The surface this binder covers on its target, a putative bacterial pterin-4-alpha-carbinolamine dehydratase, has two parts. One is helical and mostly greasy: L16, T17, L88 and I92, with the charged residues K89 and D91 among them. The other is a run of strand, E30s in character but mixed in charge: R30, E31, L32 and E33, with E22 and I66 close by. Loop residues L18, D19, G20, F34 and D35 and the chain's end at A94 complete the site.

Target sequence: MAADLLSVEEIDEALLTLDGWEVVDDSIRRELEFDDFMEAIDFITRIAVYAEEMDHHPEIRNVYNIVSLALTTHDAGGLTQKDFDLALKIDIEA

The binder is a nanobody, a single antibody domain that reaches its target through loops called CDRs. Its residues are numbered straight along the chain, not by an antibody scheme.

Starting binder sequence: QVQLVESGGGLVQPGGSLRLSCAASGSIISDNAHGWYRQAPGKQRELVAHITIKDVTEYADSVKGRFTISRDNAKNTVYLQMNSLKPEDTAVYYCNERRHVPVGGSTTRLRVTSSWGQGTQVTVSS

Here is the predicted structure of the unmutated complex.
């Protein structure tokens, strides 16, 4: 077995605990629209705390009030439990 | 317009228990995520407990094992059961609802909106 990499079945099961995430290639992605730029930045700042605590960081794109996120584990070449653990923390903040 | 009304606060001795209620109107709690936050005098509001629309729960380290967030969909009410209360738990407790609304029929872009209650005081003192 590849270390850390999740199977298709494990990915499908992990997605059941999340809302609004989509699998795209080797990543999971979601997009959020906030009331304004400051609310989007506040959200980014709040999830940054979890990312630092976990030493696992999302791809973040912000344009005005829209934040686009992608999670993957580069060292593993795909999705691991770390991606879904961070996604859950992100859902809590969204 | 969504309204959240907290109740159940009060004065309790250390080691005691309280159950806070957050009655929602203008929204369906099973469609949304909820949280309990608290703010002590001179401190920033902090997250205490959160429950996602999928009923996944998360707690602040300081309350894990003592507090439980839950929902009663039939009563459209969110609860916070607080056990083994400590003086450090003294604060105003606020209920929060976070709604995710699809943009243009999409399930992948969600507009995030939030509503807050007016708060209920919890005081833990002998």
């Amino acid at each position: 077995m590849a270390a850390d990499l999740l199977s298709v079945e494990e990915i499908d099961e992990a997605l059941l605990t999340l809302d609004g995430w989509e699998v795209v290639d080797d990543s999971i992605r979601r997009e959020l629209e906030f009331d304004d730029f400051m609310e989007a930045i506040d959200f980014i700042t709040r999830i940054a705390v979890y990312a630092e605590e976990m030493d696992h960081h999302p791809e973040i794109r912000n344009v005005y009030n829209i934040v686009s996120l992608a999670l993957t584990t580069h060292d593993a070449g795909g999705l691991t439990q770390k991606d879904f653990d961070l996604a859950l923390k992100i859902d809590i903040e969204a | 317009q969504v309204q959240l009304v907290e109740s159940g606060g009060g004065l309790v001795q250390p080691g005691g228990s309280l159950r806070l209620s957050c009655a929602a109107s203008g929204s369906i709690i099973s469609d949304n995520a909820h949280g309990w936050y608290r703010q002590a005098p001179g401190k920033q509001r902090e997250l205490v407990a959160h429950i996602t629309i999928k009923d996944v729960t998360e707690y602040a380290d300081s309350v894990k094992g003592r507090f439980t967030i839950s929902r009663d969909n039939a009563k459209n009410t969110v609860y916070l059961q607080m056990n083994s209360l400590k003086p450090e738990d003294t604060a105003v407790y606020y209920c929060n609802e976070r709604r995710h609304v699809p943009v243009g029929g999409s399930t992948t872009r969600l507009r995030v909106t939030s509503s807050w209650g007016q708060g209920t005081q919890v005081t833990v003192s002998s």

At the start, the binder's CDR2 lies on the helical part. H50 rests on I92, V56 on T17 and L88, K54 on T17 and L18, and I53 near D19, while E58 forms a salt bridge with K89. CDR3 runs along the strand, where the backbones of T108, L110 and V112 hydrogen-bond to the target's backbone. R109 and R111 pair with acidic residues, and the side chain of R98 hydrogen-bonds to the backbone of I92 and E93. All structures and binding outcomes below are computed, not measured, and whether any of these designs really binds is unknown. Each trial is compared with the baseline, the best design so far.

Could you give a best estimate of whether V56I, E58Y and R109E together strengthen, weaken or preserve binding to the target? They weaken it, by this estimate, and the baseline stays as it is. Before, V56 packs against T17 and L88, E58 pairs with K89, and R109 pairs with E31. The model finds no dependable placement for the new side chains. A likely factor is R109E, which puts a negative charge where a positive one met the target's E31, but the three changes are not separated.

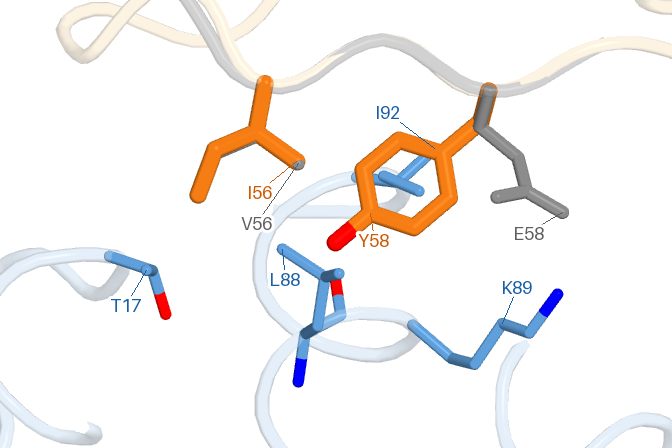
Close-up of V56I and E58Y laid onto the earlier design's pose, with target residues T17, L88, K89 and I92; old side chains are gray, new ones orange and the target's blue. The close-ups each come from a single predicted structure, whose polar contacts are dashed; the text follows the consensus of the predictions, so the two can differ.

Is L110E an upgrade over the baseline for binding? Yes, it is a predicted upgrade, and E110 joins the baseline. L110 meets the target only through its backbone, which bonds to E31 and E33. E110 keeps those bonds and adds a salt bridge with the target's R30, which probably outweighs having D19, another negative charge, nearby. Elsewhere, H100 loses its hold on A94, while R109 gains contact with E33.

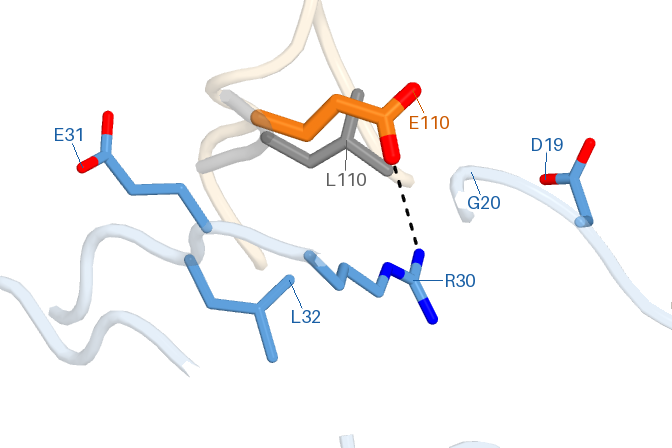
Close-up of L110E with target residues D19, G20, R30, E31 and L32.

Can I order I53F without worrying about losing binding? No, binding likely drops, and I53 stays in the baseline. I53 only grazes the target's D19. F53 lies more fully against it, and the binder's H100 even gains a hydrogen bond to D19. The contacts therefore do not explain the loss; at most, a greasy ring may gain little from a charged neighbor.

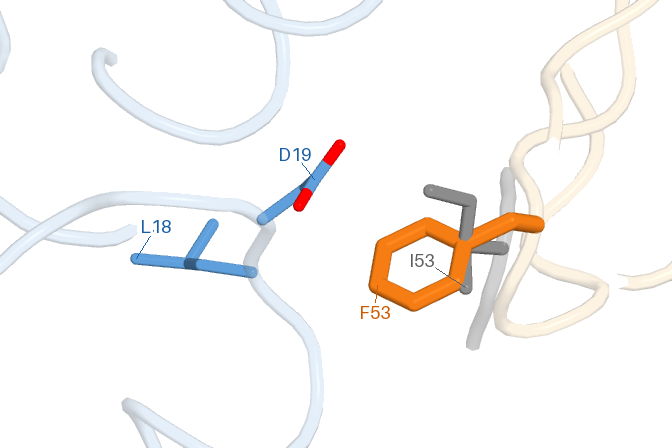
Close-up of I53F with target residues L18 and D19.

How would V103L change the interaction with the target? It would weaken it, by prediction, so the baseline keeps V103. This CDR3 residue sits at the edge of the contact, just reaching the target's E33. L103 is larger and touches E33 more firmly, yet the design ranks lower. Nothing in the contacts accounts for that. It does show that more contact is not always predicted to be better.

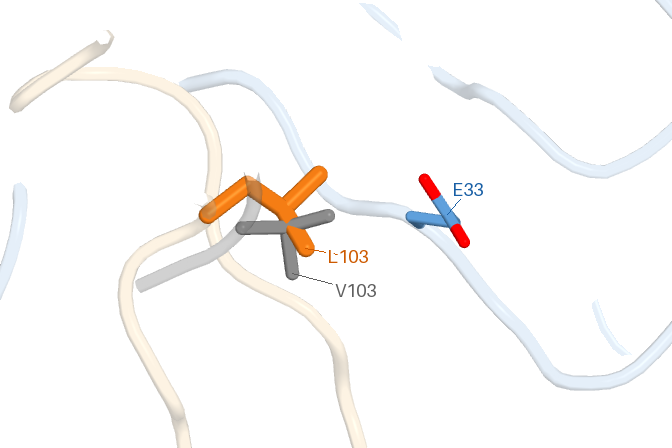
Close-up of V103L with target residue E33.

What's the binding outcome of V103K, T108V and R109K made together? A large predicted reduction, and the baseline is unchanged. V103 grazes E33, T108 packs on E22, and R109 both pairs with E31 and lies against E31, E33 and I66. None of the three replacements has a trustworthy modelled position. Lysine keeps the positive charge at 109 but lacks arginine's broad, flat end, so it may not do both of R109's jobs. The trial cannot say which change costs most.

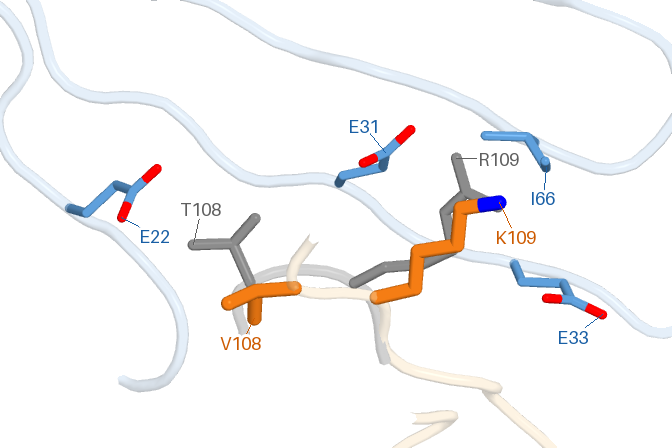
Close-up of T108V and R109K with target residues E22, E31, E33 and I66.

Would your best estimate be that R109K with R111A strengthens, weakens or preserves binding? It weakens it greatly, by this estimate, and both arginines stay in the baseline. R109 pairs with the target's E31, and R111 pairs with E33 and D35. Neither new side chain is placed with confidence. Alanine has no charge, so R111A plausibly gives up the attraction to E33 and D35, though R109K changes at the same time and the shares stay unknown.

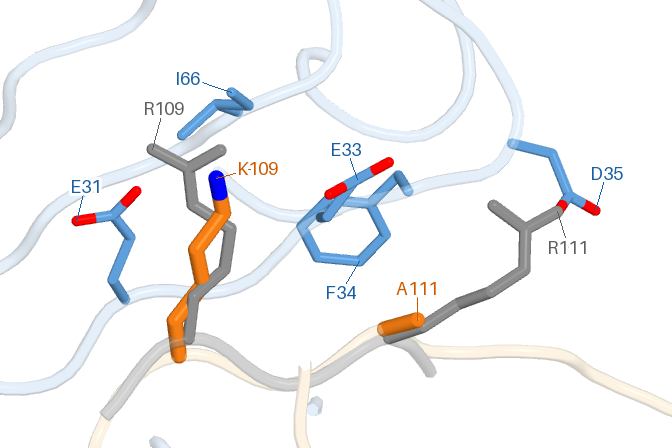
Close-up of R109K and R111A with target residues E31, E33, F34, D35 and I66.

Is the pair H100I and V112N an upgrade over the baseline? No, it is a predicted downgrade, and a large one, so neither change is kept. H100 only skims the target's R30 and A94. V112 packs on L32, F34 and A94 while its backbone bonds to E33. The model gives no reliable position for I100 or N112. Polar asparagine is probably a poor match for the greasy patch that V112 fills, but the pair does not isolate it.

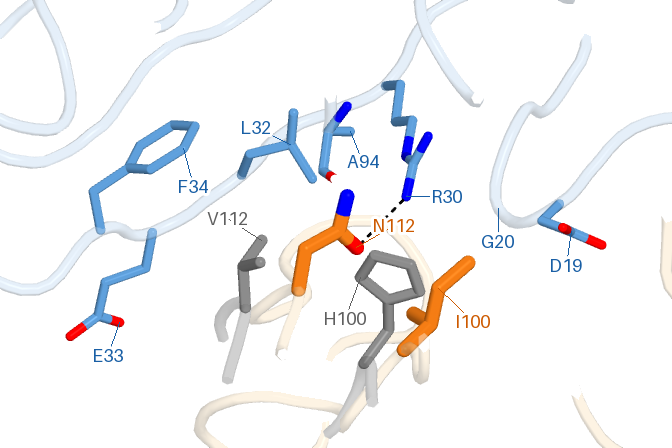
Close-up of H100I and V112N with target residues D19, G20, R30, L32, E33, F34 and A94.

Can I order V103L plus R109F without worrying about losing binding? No, binding likely drops, and the baseline stands. L103 again sits more firmly on the target's E33. F109 still covers E31, E33 and I66 as R109 does, but the salt bridge with E31 is gone. H100 gains a hydrogen bond to R30. Losing the charge pairing is a plausible cost, although V103L is already predicted to weaken binding alone, so the share due to F109 is unclear.

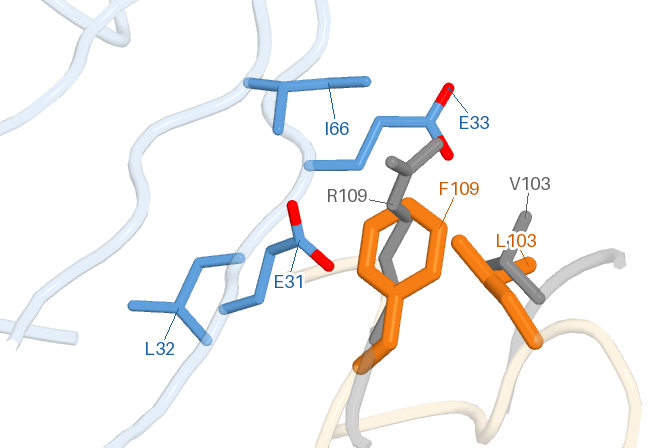
Close-up of V103L and R109F with target residues E31, L32, E33 and I66.

How would E58A and H100F together change the interaction? They would strengthen it, by prediction, and both enter the baseline. A58 keeps contact with the target's I92 but gives up the salt bridge with K89. H100 barely meets the target, whereas F100 packs on R30, L32 and A94, and R98 now rests on A94 too. The wider aromatic contact probably more than repays the lost salt bridge, though the two changes are not tested apart.

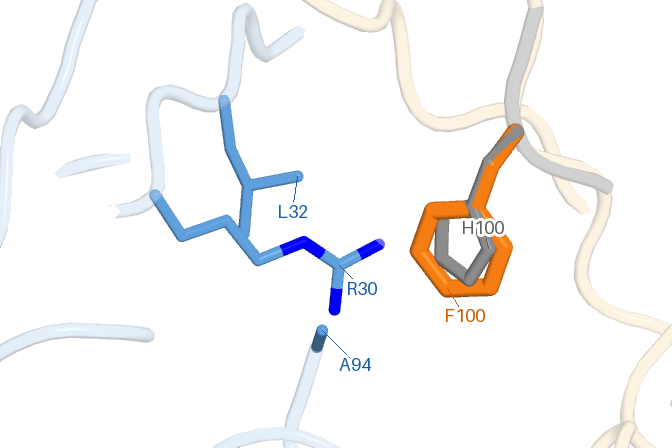
Close-up of H100F with target residues R30, L32 and A94.

What's the binding outcome of A58P, R111K and V112I? A large predicted reduction, so the baseline keeps A58, R111 and V112. P58 still touches the target's I92, and I112 keeps its neighbors and adds A94. The clearest loss is at 111, where R111 pairs with E33 and D35 but K111 hardly reaches them. That weakened pairing may be what hurts, but the three changes come together.

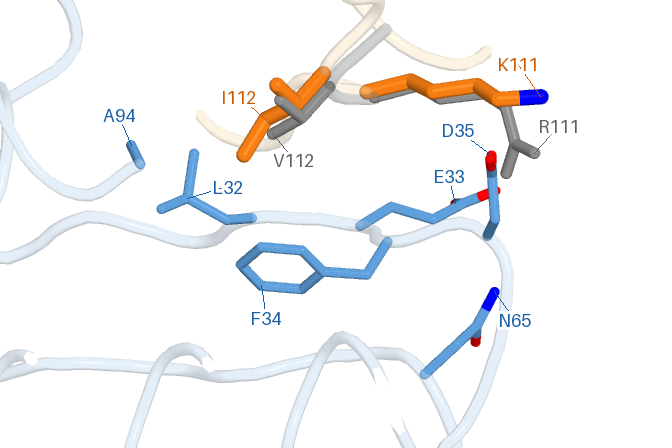
Close-up of R111K and V112I with target residues L32, E33, F34, D35, N65 and A94.

For I53F, R98P and E110K, is the best estimate stronger, weaker or unchanged binding? Much weaker, by this estimate, and the baseline is untouched. I53 packs on D19. R98's side chain hydrogen-bonds to the backbone of the target's I92, E93 and A94, and E110 pairs with R30. None of the replacements is confidently placed. Proline cannot offer R98's side-chain hydrogen bonds, and K110 would set positive charge against R30. Either could contribute, and no single change can be blamed.

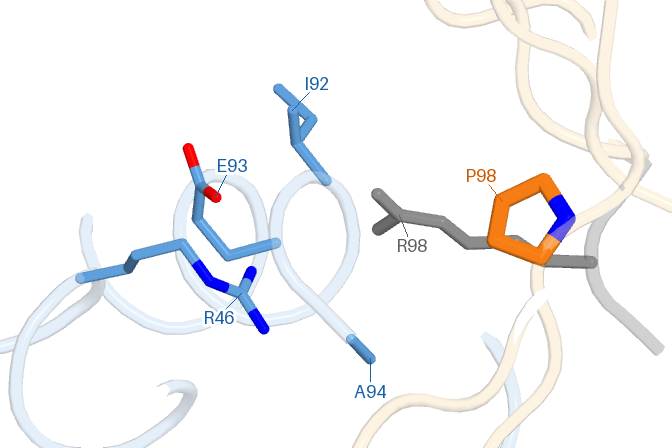
Close-up of R98P laid onto the earlier design's pose, with target residues R46, I92, E93 and A94.

Is R98L an upgrade over the baseline? No, it is a predicted downgrade, and a large one; R98 stays. This change stands alone, so the drop belongs to it. R98 packs on A94 and hydrogen-bonds to the backbone of I92, E93 and A94, despite the target's like-charged R46 nearby. L98 merely brushes D91, I92 and A94. Leucine's side chain cannot hydrogen-bond, which probably explains much of the loss.

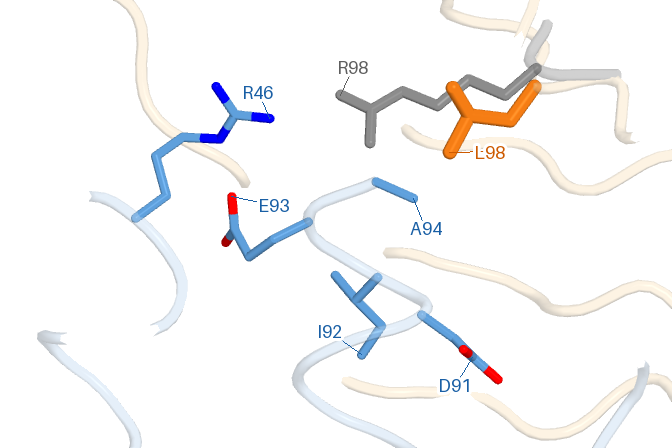
Close-up of R98L with target residues R46, D91, I92, E93 and A94.

Can I order R98H without worrying about losing binding? No, binding likely drops, and by a lot, so the baseline still carries R98. Again the change is tested alone. Histidine can hydrogen-bond, but the model does not place H98 with confidence. It is shorter than arginine, and may not reach the backbone of the target's I92, E93 and A94 as R98 does.

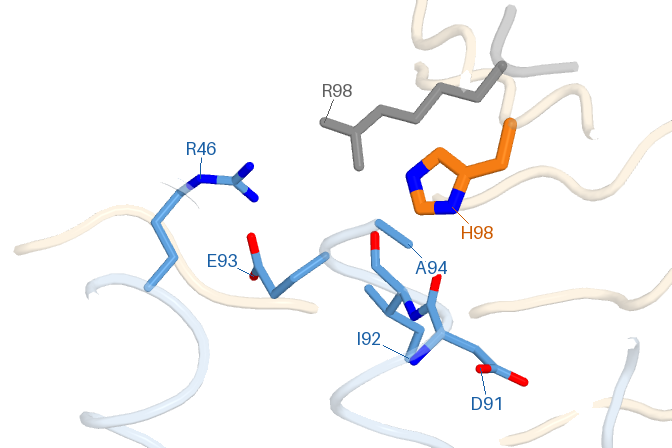
Close-up of R98H with target residues R46, D91, I92, E93 and A94.

How would T108H, R111E and V112R together change the interaction? They would weaken it greatly, by prediction, and none is carried forward. T108 lightly touches the target's E31, R111 pairs with E33 and D35, and V112 packs on L32 and F34. The new side chains have no dependable modelled positions. R111E turns an attraction to two acidic residues into likely repulsion, and V112R puts charge where a greasy side chain sat. Their separate effects are not known.

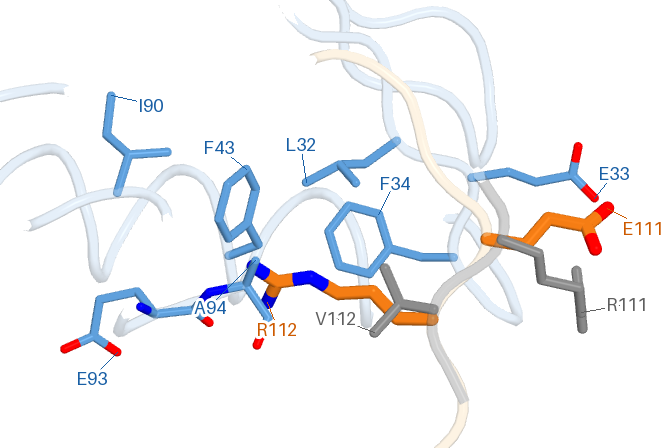
Close-up of R111E and V112R laid onto the earlier design's pose, with target residues L32, E33, F34, F43, I90, E93 and A94.

What's the binding outcome of I53K, R109Y and E110H? A large predicted reduction, and the baseline holds. I53 packs on D19, R109 pairs with E31, and E110 pairs with R30. No replacement settles into a confident position. Tyrosine and histidine lack the full charges that R109 and E110 bring to their partners, which may matter. K53 could in principle attract D19, so charge there does not explain the fall.

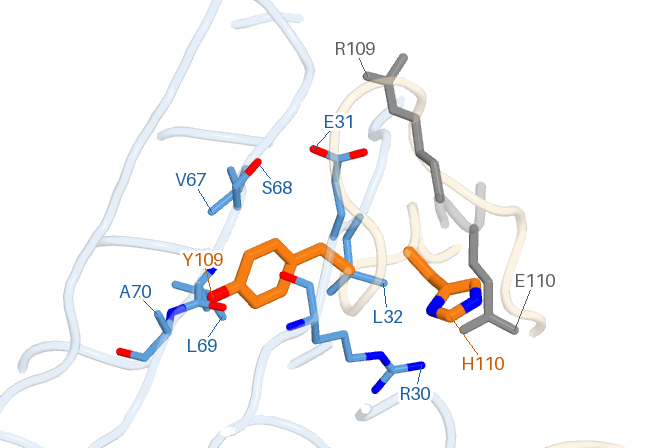
Close-up of R109Y and E110H laid onto the earlier design's pose, with target residues R30, E31, L32, V67, S68, L69 and A70.

Would A58E, R98K and T107G together be estimated to strengthen, weaken or preserve binding? They strengthen it, by this estimate, and all three join the baseline. E58 regains the salt bridge with the target's K89 and packs on L88 and I92. K98 still hydrogen-bonds to the backbone of I92 and A94 and rests on A94. G107 gives up only a faint touch on E22. The restored salt bridge is a likely contributor, but the changes are not separated.

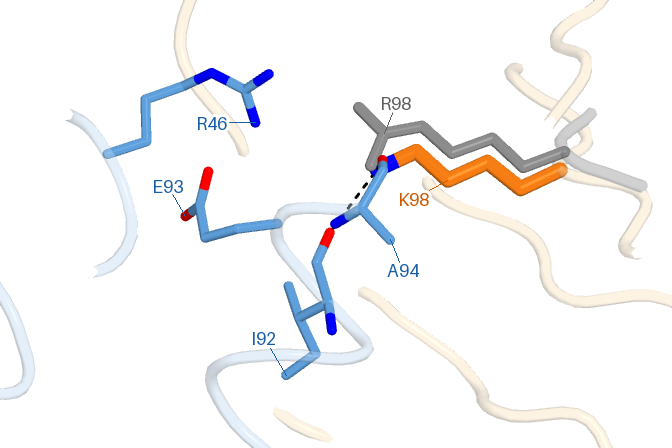
Close-up of R98K with target residues R46, I92, E93 and A94.

Is K54Q with V112L an upgrade over the baseline? No, it is a predicted downgrade, and a large one, so K54 and V112 remain. K54 lies against the target's T17, L18 and D19; V112 packs on L32 and F34, with its backbone bonded to E33. Neither new side chain is placed reliably. Leucine is as greasy as valine but larger, so it may fit less well, while glutamine drops the positive charge near D19. The pair leaves both ideas open.

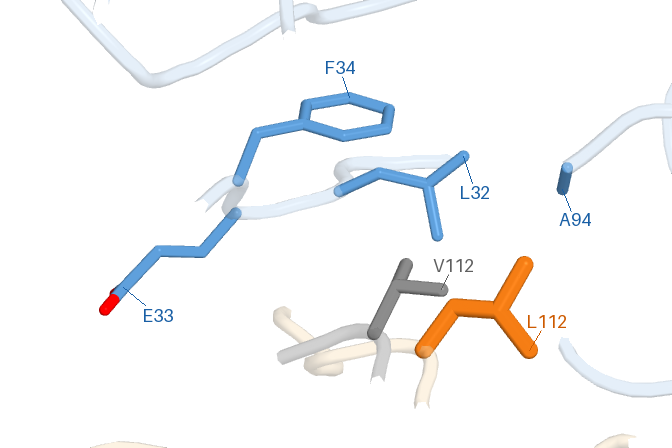
Close-up of V112L with target residues L32, E33, F34 and A94.

Can I order K54M, E58V and V112L without worrying about losing binding? No, binding likely drops, again by a lot, and the baseline is unchanged. K54 covers T17, L18 and D19, E58 pairs with K89, and V112 packs on L32 and F34. The replacements have no confident positions. Valine cannot form the salt bridge with the target's K89, a plausible part of the loss, but the blame cannot be divided among the three.

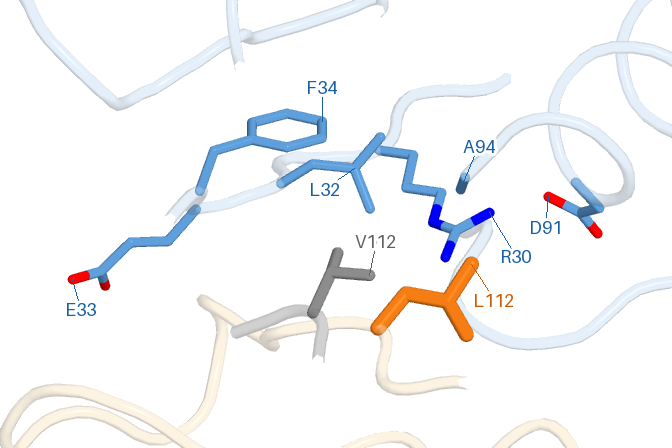
Close-up of V112L with target residues R30, L32, E33, F34, D91 and A94.

How would H50M and E58Y change the interaction? They would weaken it greatly, by prediction, and the baseline keeps H50 and E58. H50 packs on the target's I92, and E58 pairs with K89 while lying on L88 and I92. With both changed, the modelled binder shifts on the target, and neither M50 nor Y58 keeps steady contact. Losing the charge of E58 may help loosen this side, though H50M could matter as much.

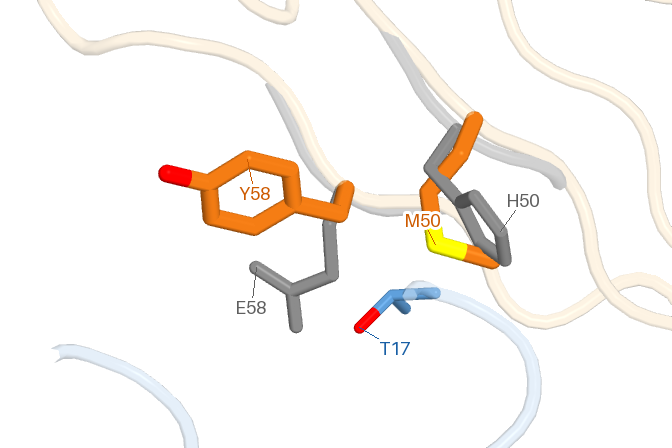
Close-up of H50M and E58Y, with the old binder laid onto the new pose, and target residue T17.

The best design overall is the one reached with A58E, R98K and T107G. Relative to the start it carries R98K, H100F, T107G and L110E, with E58 back in place. It is predicted to be far better than the start, and its modelled interface is a confident one.

Final binder sequence: QVQLVESGGGLVQPGGSLRLSCAASGSIISDNAHGWYRQAPGKQRELVAHITIKDVTEYADSVKGRFTISRDNAKNTVYLQMNSLKPEDTAVYYCNEKRFVPVGGSGTRERVTSSWGQGTQVTVSS

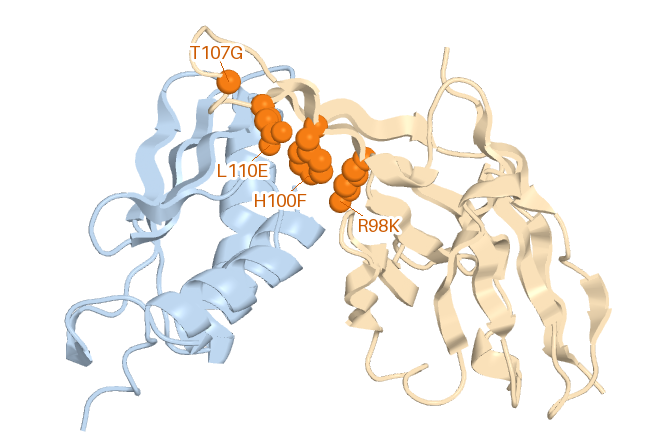
The whole final complex, with the target pale blue, the binder pale orange, and the side chains that differ from the start as orange spheres.

What does this target want from a binder? Along the strand, the predictions favor charges that answer the target's own. E110 facing R30 has the clearest support, since L110E is tested alone. R109 near E31 and R111 near E33 and D35 look worth keeping: every replacement tried at either position belongs to a weaker design, though always alongside other changes.

Position 98 needs a long side chain that can hydrogen-bond to the backbone at the target's chain end. Leucine and histidine each fail alone by prediction, while lysine appears in the best design. At 100, a broad aromatic such as F100 is favored over R30, L32 and A94, with the reservation that it arrived together with E58A. At 112, valine suits the greasy patch of L32 and F34; asparagine, arginine, isoleucine and leucine all appear only in weaker combinations.

On the helical side, H50, K54 and V56 are best left alone, though no change there is tested singly. E58 can pair with K89, but A58 also appears in an improved design, so the acid looks helpful, not essential. Avoid reversing charges opposite the acidic strand, and do not assume that a bigger greasy side chain helps: I53F and V103L both add contact, and both are predicted to weaken binding.